# A nanobody at the surface of an Actinomadura DUF6907 protein

The starting design was a 125-residue nanobody that lay against strands and loops of its target, a DUF6907 domain-containing protein from Actinomadura. It made contact through its framework and all three binding loops (CDRs). All structures and binding effects described here were predicted by computation, not measured.

Target sequence: MNTITTRDGLQVTLQPCPTWCTTDHFDPGTYLHLEDGFHHLSEPVDILTTDISRIPDGEPTTVQMRLKAFTAPLNAAPGPTRVELALLDNEDAAVELTPQLARRIAAALHALGERAER

Starting nanobody: QVQLQESGGGLVQAGGSLRLSCAASGRISDFDIMGWFRKAPGKEREFVAAIFFLDDYTYYADSVKGRFAFSRDNAKNTVYLQMNSLKPEDTAVYYCVAVTFDRGSRLSSSAFSYWGQGTQVTVSS

Modelled complex:
């Protein structure tokens, strides 16, 4: 039973998480204003894109991808699942993709990677 | 400071229609989601409809699907809820809500919601 008490003392039963969600919405160490809505997040897929030896005192660029869905305020069911694509060394450089766009980008990257090989 | 002002509520006969409006003091394109909730006497607030501004994806509670339609007008910073085939069970105070995602902490999953004051819809039999 996933019940929270809001700032106004209202008891709310949350809708179930998507099966891929690894966020612990009830972790007391993670303060969530669940009445404002919240995201469900999958485990990330991280790909290191920069050889760290070429950046001697910097942090390597990581491409981070994960599933993401938003539950609207006050116990609404999760909205549509999106794919988040982010560059971690640029904290505001993230896009949310529909599943169709994510697959289209993947196909384009695959094709270009093949063309760039000898 | 974001302010949301609902309008368009009133008394209507069952089977009738109303169109609710929600005007924002700022640009609605600055939000990630806008939506409508309602509270009937003796009931908890319940979700009615929302739009994700990323791709204009709209979704509805099962109880209103096919009868209510969400739309927006960016030039007027306004979203609308067209309510058709109204039933006495739709009687409630309707609240407009806007949501911004907390992009400063992607792992916190936090968001910020802003609520209007509500507009009364009463559906008589």
């Amino acid at each position: 039973m996933n019940t929270i008490t809001t700032r106004d003392g209202l008891q709310v039963t949350l809708q179930p998480c998507p099966t891929w969600c690894t966020t612990d919405h009830f972790d007391p160490g993670t303060y969530l204003h669940l009445e404002d809505g919240f995201h469900h997040l999958s485990e990330p897929v991280d790909i290191l894109t920069t050889d760290i030896s070429r950046i001697p005192d910097g942090e390597p660029t990581t491409v981070q991808m994960r599933l993401k869905a938003f539950t609207a305020p006050l116990n609404a069911a999760p909205g549509p699942t999106r794919v988040e694509l982010a560059l971690l060394d640029n904290e505001d450089a993230a896009v949310e993709l529909t599943p169709q766009l994510a697959r289209r980008i993947a196909a384009a990257l695959h094709a270009l990677g093949e063309r760039a090989e000898r | 400071q974001v302010q949301l002002q609902e309008s368009g509520g009133g008394l209507v006969q069952a089977g009738g229609s109303l169109r609710l409006s929600c005007a924002a003091s700022g640009r609605i394109s600055d939000f990630d989601i806008m939506g409508w909730f309602r509270k009937a006497p003796g009931k908890e607030r319940e979700f009615v409809a929302a739009i994700f501004f990323l791709d204009d994806y709209t979704y509805y509670a099962d109880s209103v699907k096919g009868r209510f339609a969400f739309s927006r007008d960016n030039a007027k910073n306004t979203v609308y809820l067209q309510m058709n085939s109204l039933k006495p069970e739709d009687t409630a105070v309707y609240y407009c809500v806007a949501v911004t995602f907390d992009r400063g902490s992607r792992l916190s999953s936090s968001a910020f919601s802003y609520w209007g004051q509500g507009t009364q819809v009463t559906v008589s039999s």

Residues are numbered sequentially along each chain, not by an antibody scheme. The binder's Ile33, Phe52, Val99, Phe101 and Ala111 gathered around Phe70, on a target strand. The target loop from Pro73 to Pro80 rested against the framework and the aromatic side chains of CDR2. Binder Asp55 formed a salt bridge with target Arg82, while CDR3 hydrogen-bonded to target Asp36 and His39.

## CDR3 beside target Asp36 and His39

Trial 1 tested S113D, which was predicted to reduce affinity. Ser113 in CDR3 had hydrogen-bonded to target Asp36, and the mutant could not be placed reliably. Repulsion between neighboring carboxylates may have contributed, though that inference need not hold for every acidic side chain. The starting design remained the current lead.

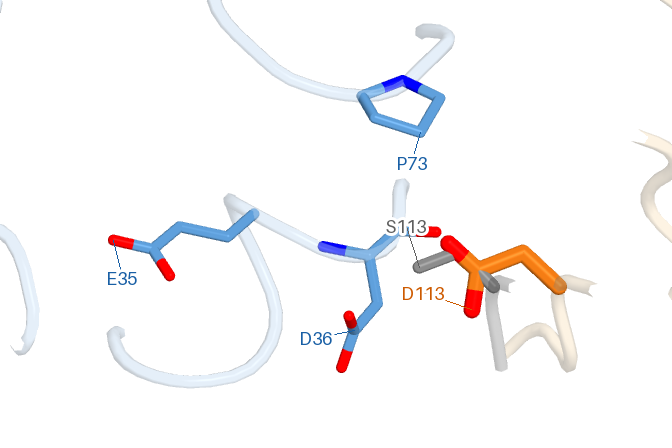
S113D is shown near target Glu35, Asp36 and Pro73, with the old side chain gray, the new one orange and target residues blue. Only one of the repeated predictions is pictured each time, with dashes for its possible hydrogen bonds; only those that persist from model to model count as bonds in the text.

In trial 2, L54F/Y59V/S109K/S113N was computed to be strongly unfavorable for binding and was dropped. In CDR2, Leu54 had touched target Glu96, and Tyr59 target Gly79. In CDR3, Ser109 had paired backbone to backbone with target His39, and Ser113 had bonded to Asp36. With no dependable structure for the mutant, the loss could not be traced to any one change.

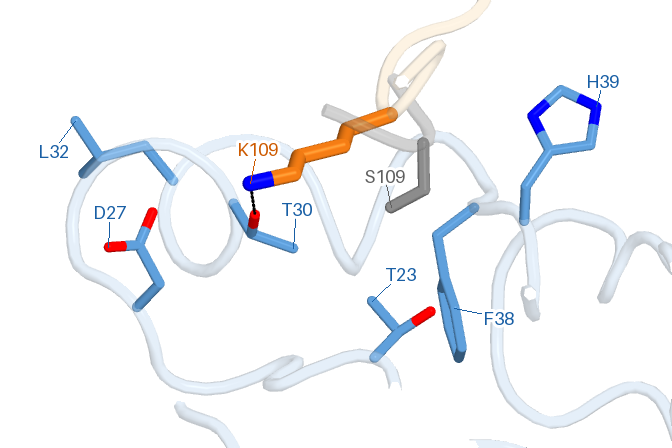
S109K is shown with target residues including Leu32, Phe38 and His39.

With Y57V/S109K, in trial 3, the binder was expected to grip the target less well, and the current lead stood. Tyr57 in CDR2 had lain against target Pro80, and Ser109 against His39; the new arrangement was uncertain. Aromatic rings pack well on proline, so valine may have been too small, but the long, charged lysine could equally have been responsible.

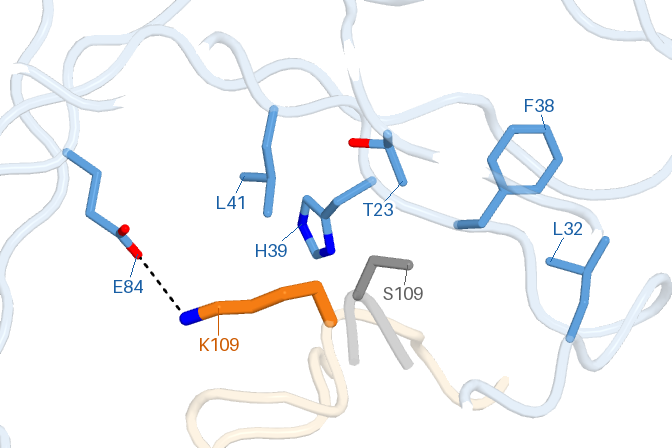
S109K is shown with target residues including Phe38, His39, Leu41 and Glu84.

## CDR2, the target's Pro80 loop and the Asp36 edge

Following F52W/S108Y, in trial 4, the complex showed improved predicted binding, and this variant became the current lead. In CDR2, Trp52 kept phenylalanine's contacts with target Gly79 and Pro80 but not Phe70. In CDR3, Tyr108 grazed target His39 and Leu41, where serine had had no stable partner.

The binder also shifted, bringing Leu54 onto target Arg82 and Tyr59 onto target Ala77, while Ser109 lost its backbone bond. The broader tryptophan ring may have suited the glycine and proline surface, but neither mutation was tested alone.

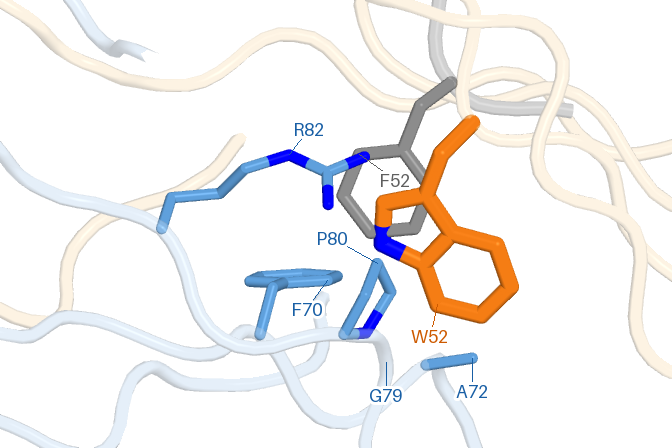
F52W is shown with target Phe70, Ala72, Gly79, Pro80 and Arg82.

Trial 5, S113T, was classed as neutral for predicted affinity and was not kept. Serine had hydrogen-bonded to target Asp36 and the backbone of Glu35. Threonine bonded to the Asp36 backbone and touched target Pro73, apparently an even trade between small hydroxyl-bearing residues.

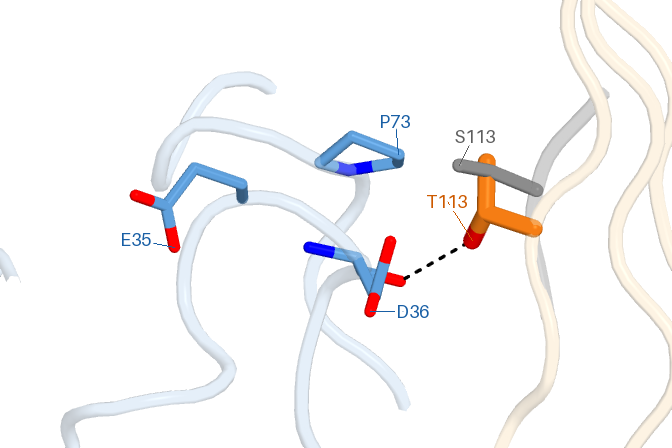
S113T is shown beside target Glu35, Asp36 and Pro73.

In trial 6, Y59Q was modelled as favorable for binding and joined the current lead. Tyr59 had simply rested on target Ala77, whereas glutamine hydrogen-bonded to target Asn75 and the backbone of Pro78. Loops often leave polar groups exposed, and a flexible amide probably met these better than the ring had. The framework may also have helped: Arg45 gained a salt bridge with target Asp8, and Phe47 moved from target Ala76 to Asn75.

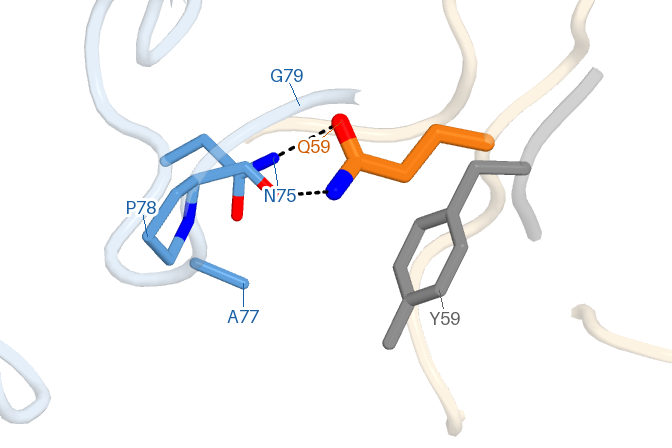
Y59Q is shown with target Asn75, Ala77, Pro78 and Gly79.

With W52M/D55Y/F101P/G104T, in trial 7, the predicted grip was far weaker, and the variant was discarded. It removed Trp52 from target Gly79 and Pro80, the Asp55 charge from target Arg82, and the CDR3 ring of Phe101 from target His39, Phe70 and Glu96. Only Gly104, also in CDR3, had lacked a lasting contact. No reliable placement emerged, plausibly because so much packing and charge pairing disappeared together.

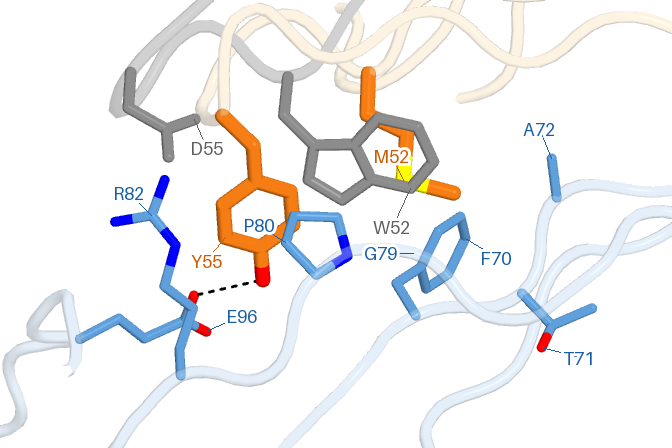
W52M and D55Y are shown with target residues including Phe70, Pro80 and Arg82.

## Around target Phe70 and Arg82

Following I33V/V99I/S109Q/S113N, in trial 8, computed binding improved, and all four mutations entered the current lead. Val33 in CDR1 still touched target Phe70, and Ile99 in CDR3 still touched Phe70 and Pro73, so one side chain shrank and another grew against the same ring. Gln109 made a backbone hydrogen bond to target His39, which serine had only brushed. Asn113 bonded to the backbone of target Asp36 instead of its side chain.

Elsewhere, binder Trp52 reached Phe70 and Arg45 lost its salt bridge. A closer fit around Phe70 is one reasonable reading, although the separate contributions were unresolved.

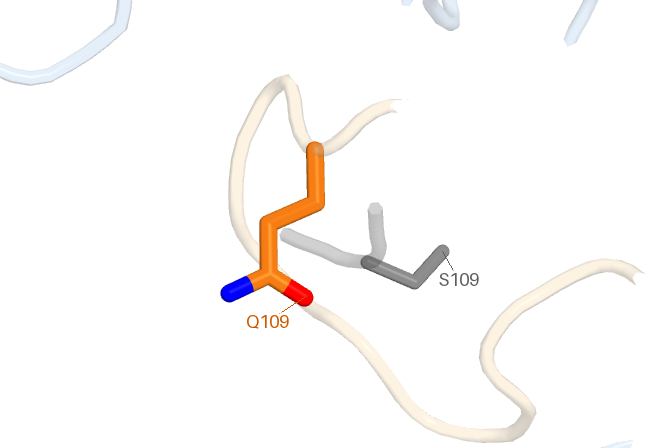
S109Q is shown with the old binder laid onto the new pose and no target residue near enough to draw.

Trial 9, W52Y/Q59Y/S105V/N113S, was predicted to reduce affinity sharply and was set aside. Tyr52 kept the same target partners as tryptophan, Val105 in CDR3 gained contacts with target Leu88 and Asp92, and Ser113 bonded to target Glu35 and Asp36. Tyr59, however, exchanged glutamine's hydrogen bonds for packing on Ala77. That reversal of trial 6 probably cost something, but the contacts did not explain the size of the drop.

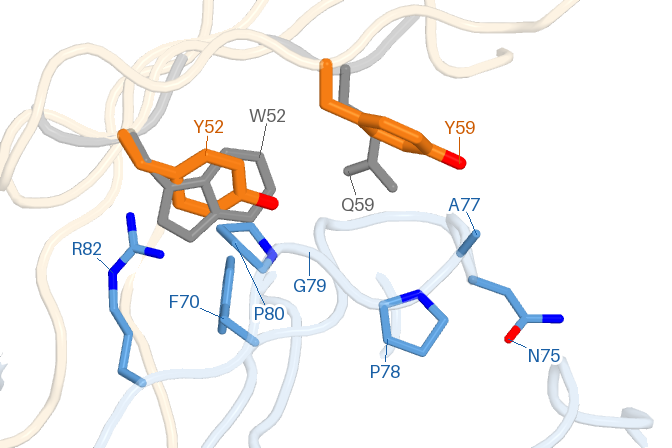
W52Y and Q59Y are shown with target residues including Phe70, Asn75, Ala77 and Pro80.

In trial 10, L54Y/F101A/Y108P/S110N was computed to be highly unfavorable and was rejected. Leu54 had lain against target Arg82 and Thr98, Tyr108 against target Thr30, and Ser110 in CDR3 lightly against target Gly37. The mutant's position was unresolved. Alanine at 101 may have left a gap beside target Phe70, and proline may have distorted CDR3.

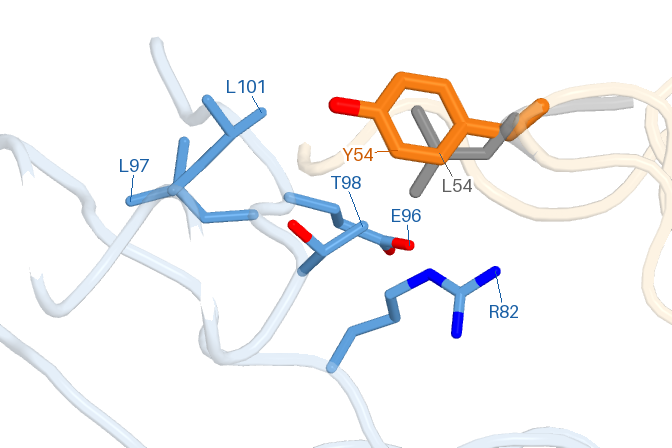
L54Y is shown with target residues including Arg82, Glu96 and Thr98.

## The middle of CDR3 and its neighbors

With I99V/G104P/Y108F/N113E, in trial 11, the modelled grip was about the same, so the current lead stayed. Pro104 found target Ala86 and Asp92. Phe108 spread beyond target Thr30 to Thr23, His25, Leu32 and Phe38 and paired with the His39 backbone, while binder Arg103 gained a salt bridge with target Glu96.

Against this, Val99 lost target Pro73 and Gln109 lost its bond to His39. Binder Glu113 and Asp32 also sat near like charges, target Asp36 and Glu96 respectively. Gains and losses may have cancelled, with Glu113 partly compensated by a bond to the target's Gly37 backbone.

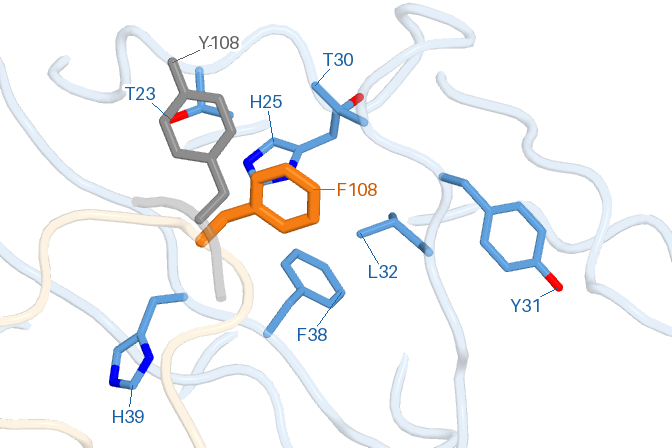
Y108F is shown with target residues including His25, Thr30, Leu32, Phe38 and His39.

Following L54R/D102H/L107F/Y108S, in trial 12, predicted binding was impaired, and nothing was carried forward. Arg54 put a positive charge beside target Arg82, where leucine had offered neutral packing, and Gln59 lost its bond to target Pro78. In CDR3, the previously unengaged positions 102 and 107 only skimmed target Lys68 and Asp92. Ser108 left target Thr30 and bonded to His39 and Glu84. Repulsion at Arg82 was a plausible cause, though not an isolated one.

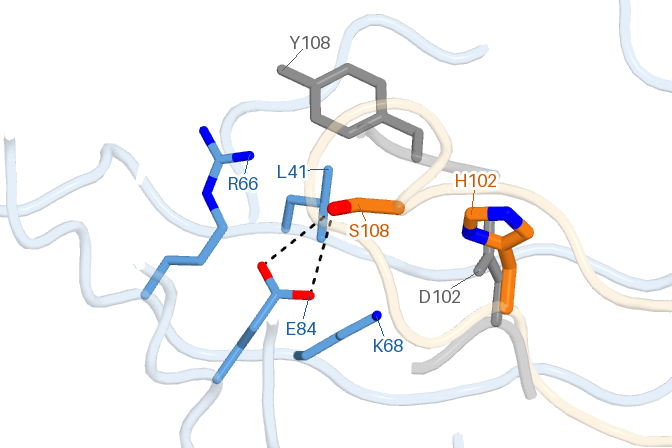
Y108S and D102H are shown near target Leu41, Arg66, Lys68 and Glu84, with the old binder laid onto the new pose.

Trial 13, L107V, was predicted to be affinity-neutral and was not adopted. Leucine had made no persistent contact, and valine scarcely reached target Leu41. Binder Arg103 and Arg106 gained salt bridges to target Glu96 and Glu84, perhaps offset by the hydrogen bonds that Gln109 and Asn113 lost.

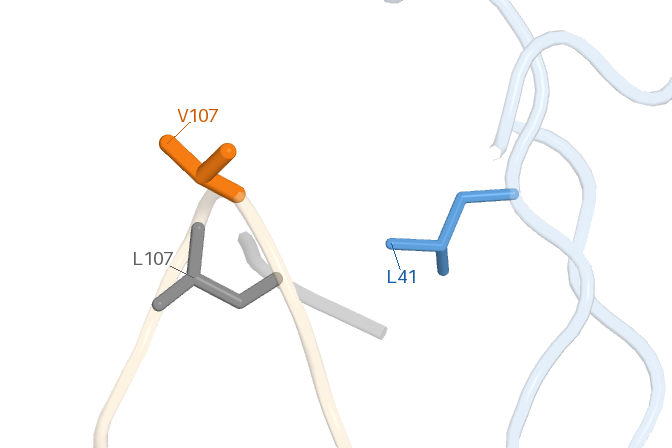
L107V is shown beside target Leu41.

In trial 14, F101Q/D102Y/S105Y/S110Y was modelled as very unfavorable and was dropped. Gln101 hydrogen-bonded to target His39 and Lys68 but gave up phenylalanine's packing on Phe70 and Glu96. Of the new tyrosines, only Tyr105 even brushed the target, at Asp92, and binder Gln109 lost its bond to His39. Polar contacts seemed a poor substitute for the ring at 101, although the added bulk could also have hurt.

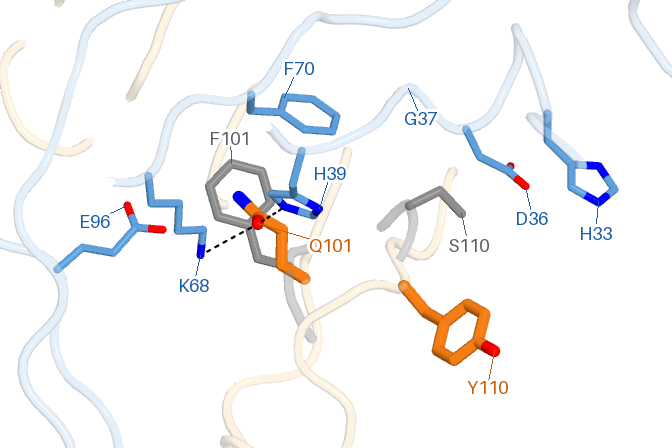
F101Q and S110Y are shown with target residues including Gly37, His39, Lys68 and Phe70.

With W52T/Y57E/F101H/L107Y, in trial 15, the binder was expected to grip far less well, and the current lead held. The mutations stripped the Trp52 and Tyr57 rings from target Pro80 and made the ring at 101, beside target Phe70, more polar. Leu107 had had no regular partner. Lost hydrophobic packing was a likely cause, but there was no trustworthy structure to check.

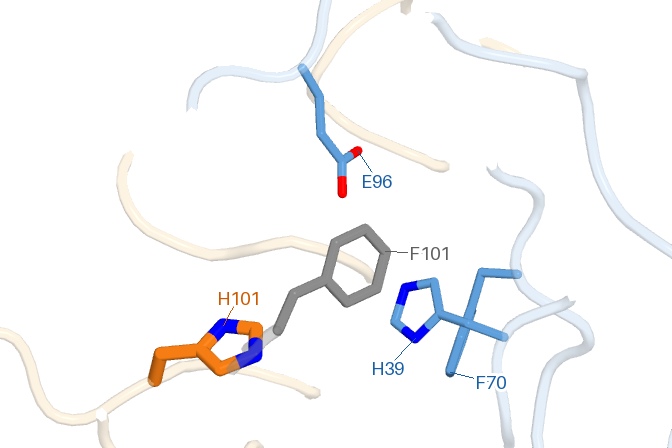
F101H is shown near target His39, Phe70 and Glu96, with the variant laid onto the earlier design's pose.

Following Y108Q, in trial 16, computed binding was essentially unchanged, and tyrosine was retained. Tyr108 had touched target Thr30, while glutamine made no consistent contact. The ring therefore seemed dispensable here, which suggested, without proving, that Trp52 had mattered more in trial 4.

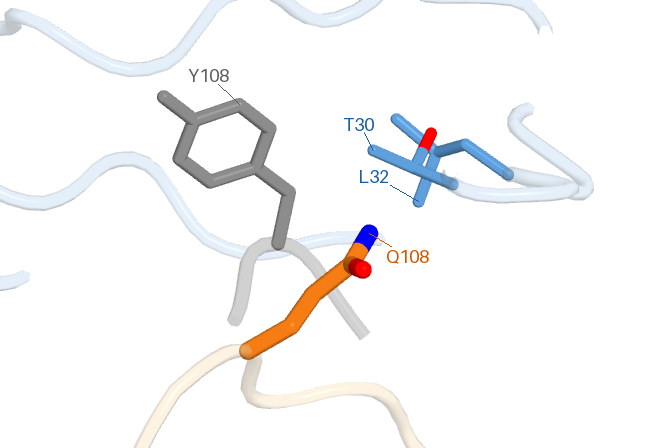
Y108Q is shown near target Thr30 and Leu32, with the old binder laid onto the new pose.

## The interface as a whole

The best design came from trial 8 and carried I33V/F52W/Y59Q/V99I/S108Y/S109Q/S113N. It was predicted to bind far better than the starting nanobody, and its interface was modelled with confidence.

Final nanobody: QVQLQESGGGLVQAGGSLRLSCAASGRISDFDVMGWFRKAPGKEREFVAAIWFLDDYTQYADSVKGRFAFSRDNAKNTVYLQMNSLKPEDTAVYYCVAITFDRGSRLYQSAFNYWGQGTQVTVSS

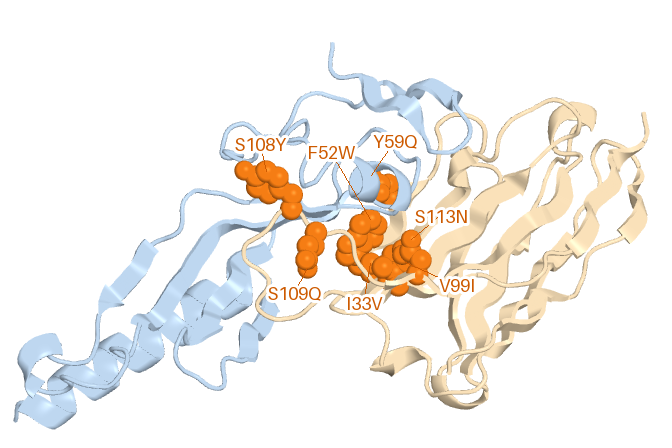
The final complex is shown with the target pale blue, the binder pale orange and the side chains that differ from the start as orange spheres.

The predictions favored a hydrophobic cluster around target Phe70, built from binder Val33, Trp52, Ile99, Phe101 and Ala111, with Trp52 and Tyr57 covering target Pro80 and the framework covering Pro73 and Leu74. Around it they favored matched polar groups: Asp55 opposite target Arg82, a neutral hydrogen-bonding residue at 113, and glutamine at 59, the only gain traced to a single mutation. Positions 107 and 108 tolerated the single substitutions tried.

The predictions disfavored aspartate at 113 and, in combined mutations, lysine at 109 and arginine or aromatics at 54. Every variant that replaced Trp52 or Phe101 was predicted to bind far worse, always alongside other changes, so the safest course was to keep both rings and avoid trading them for extra contacts at the rim.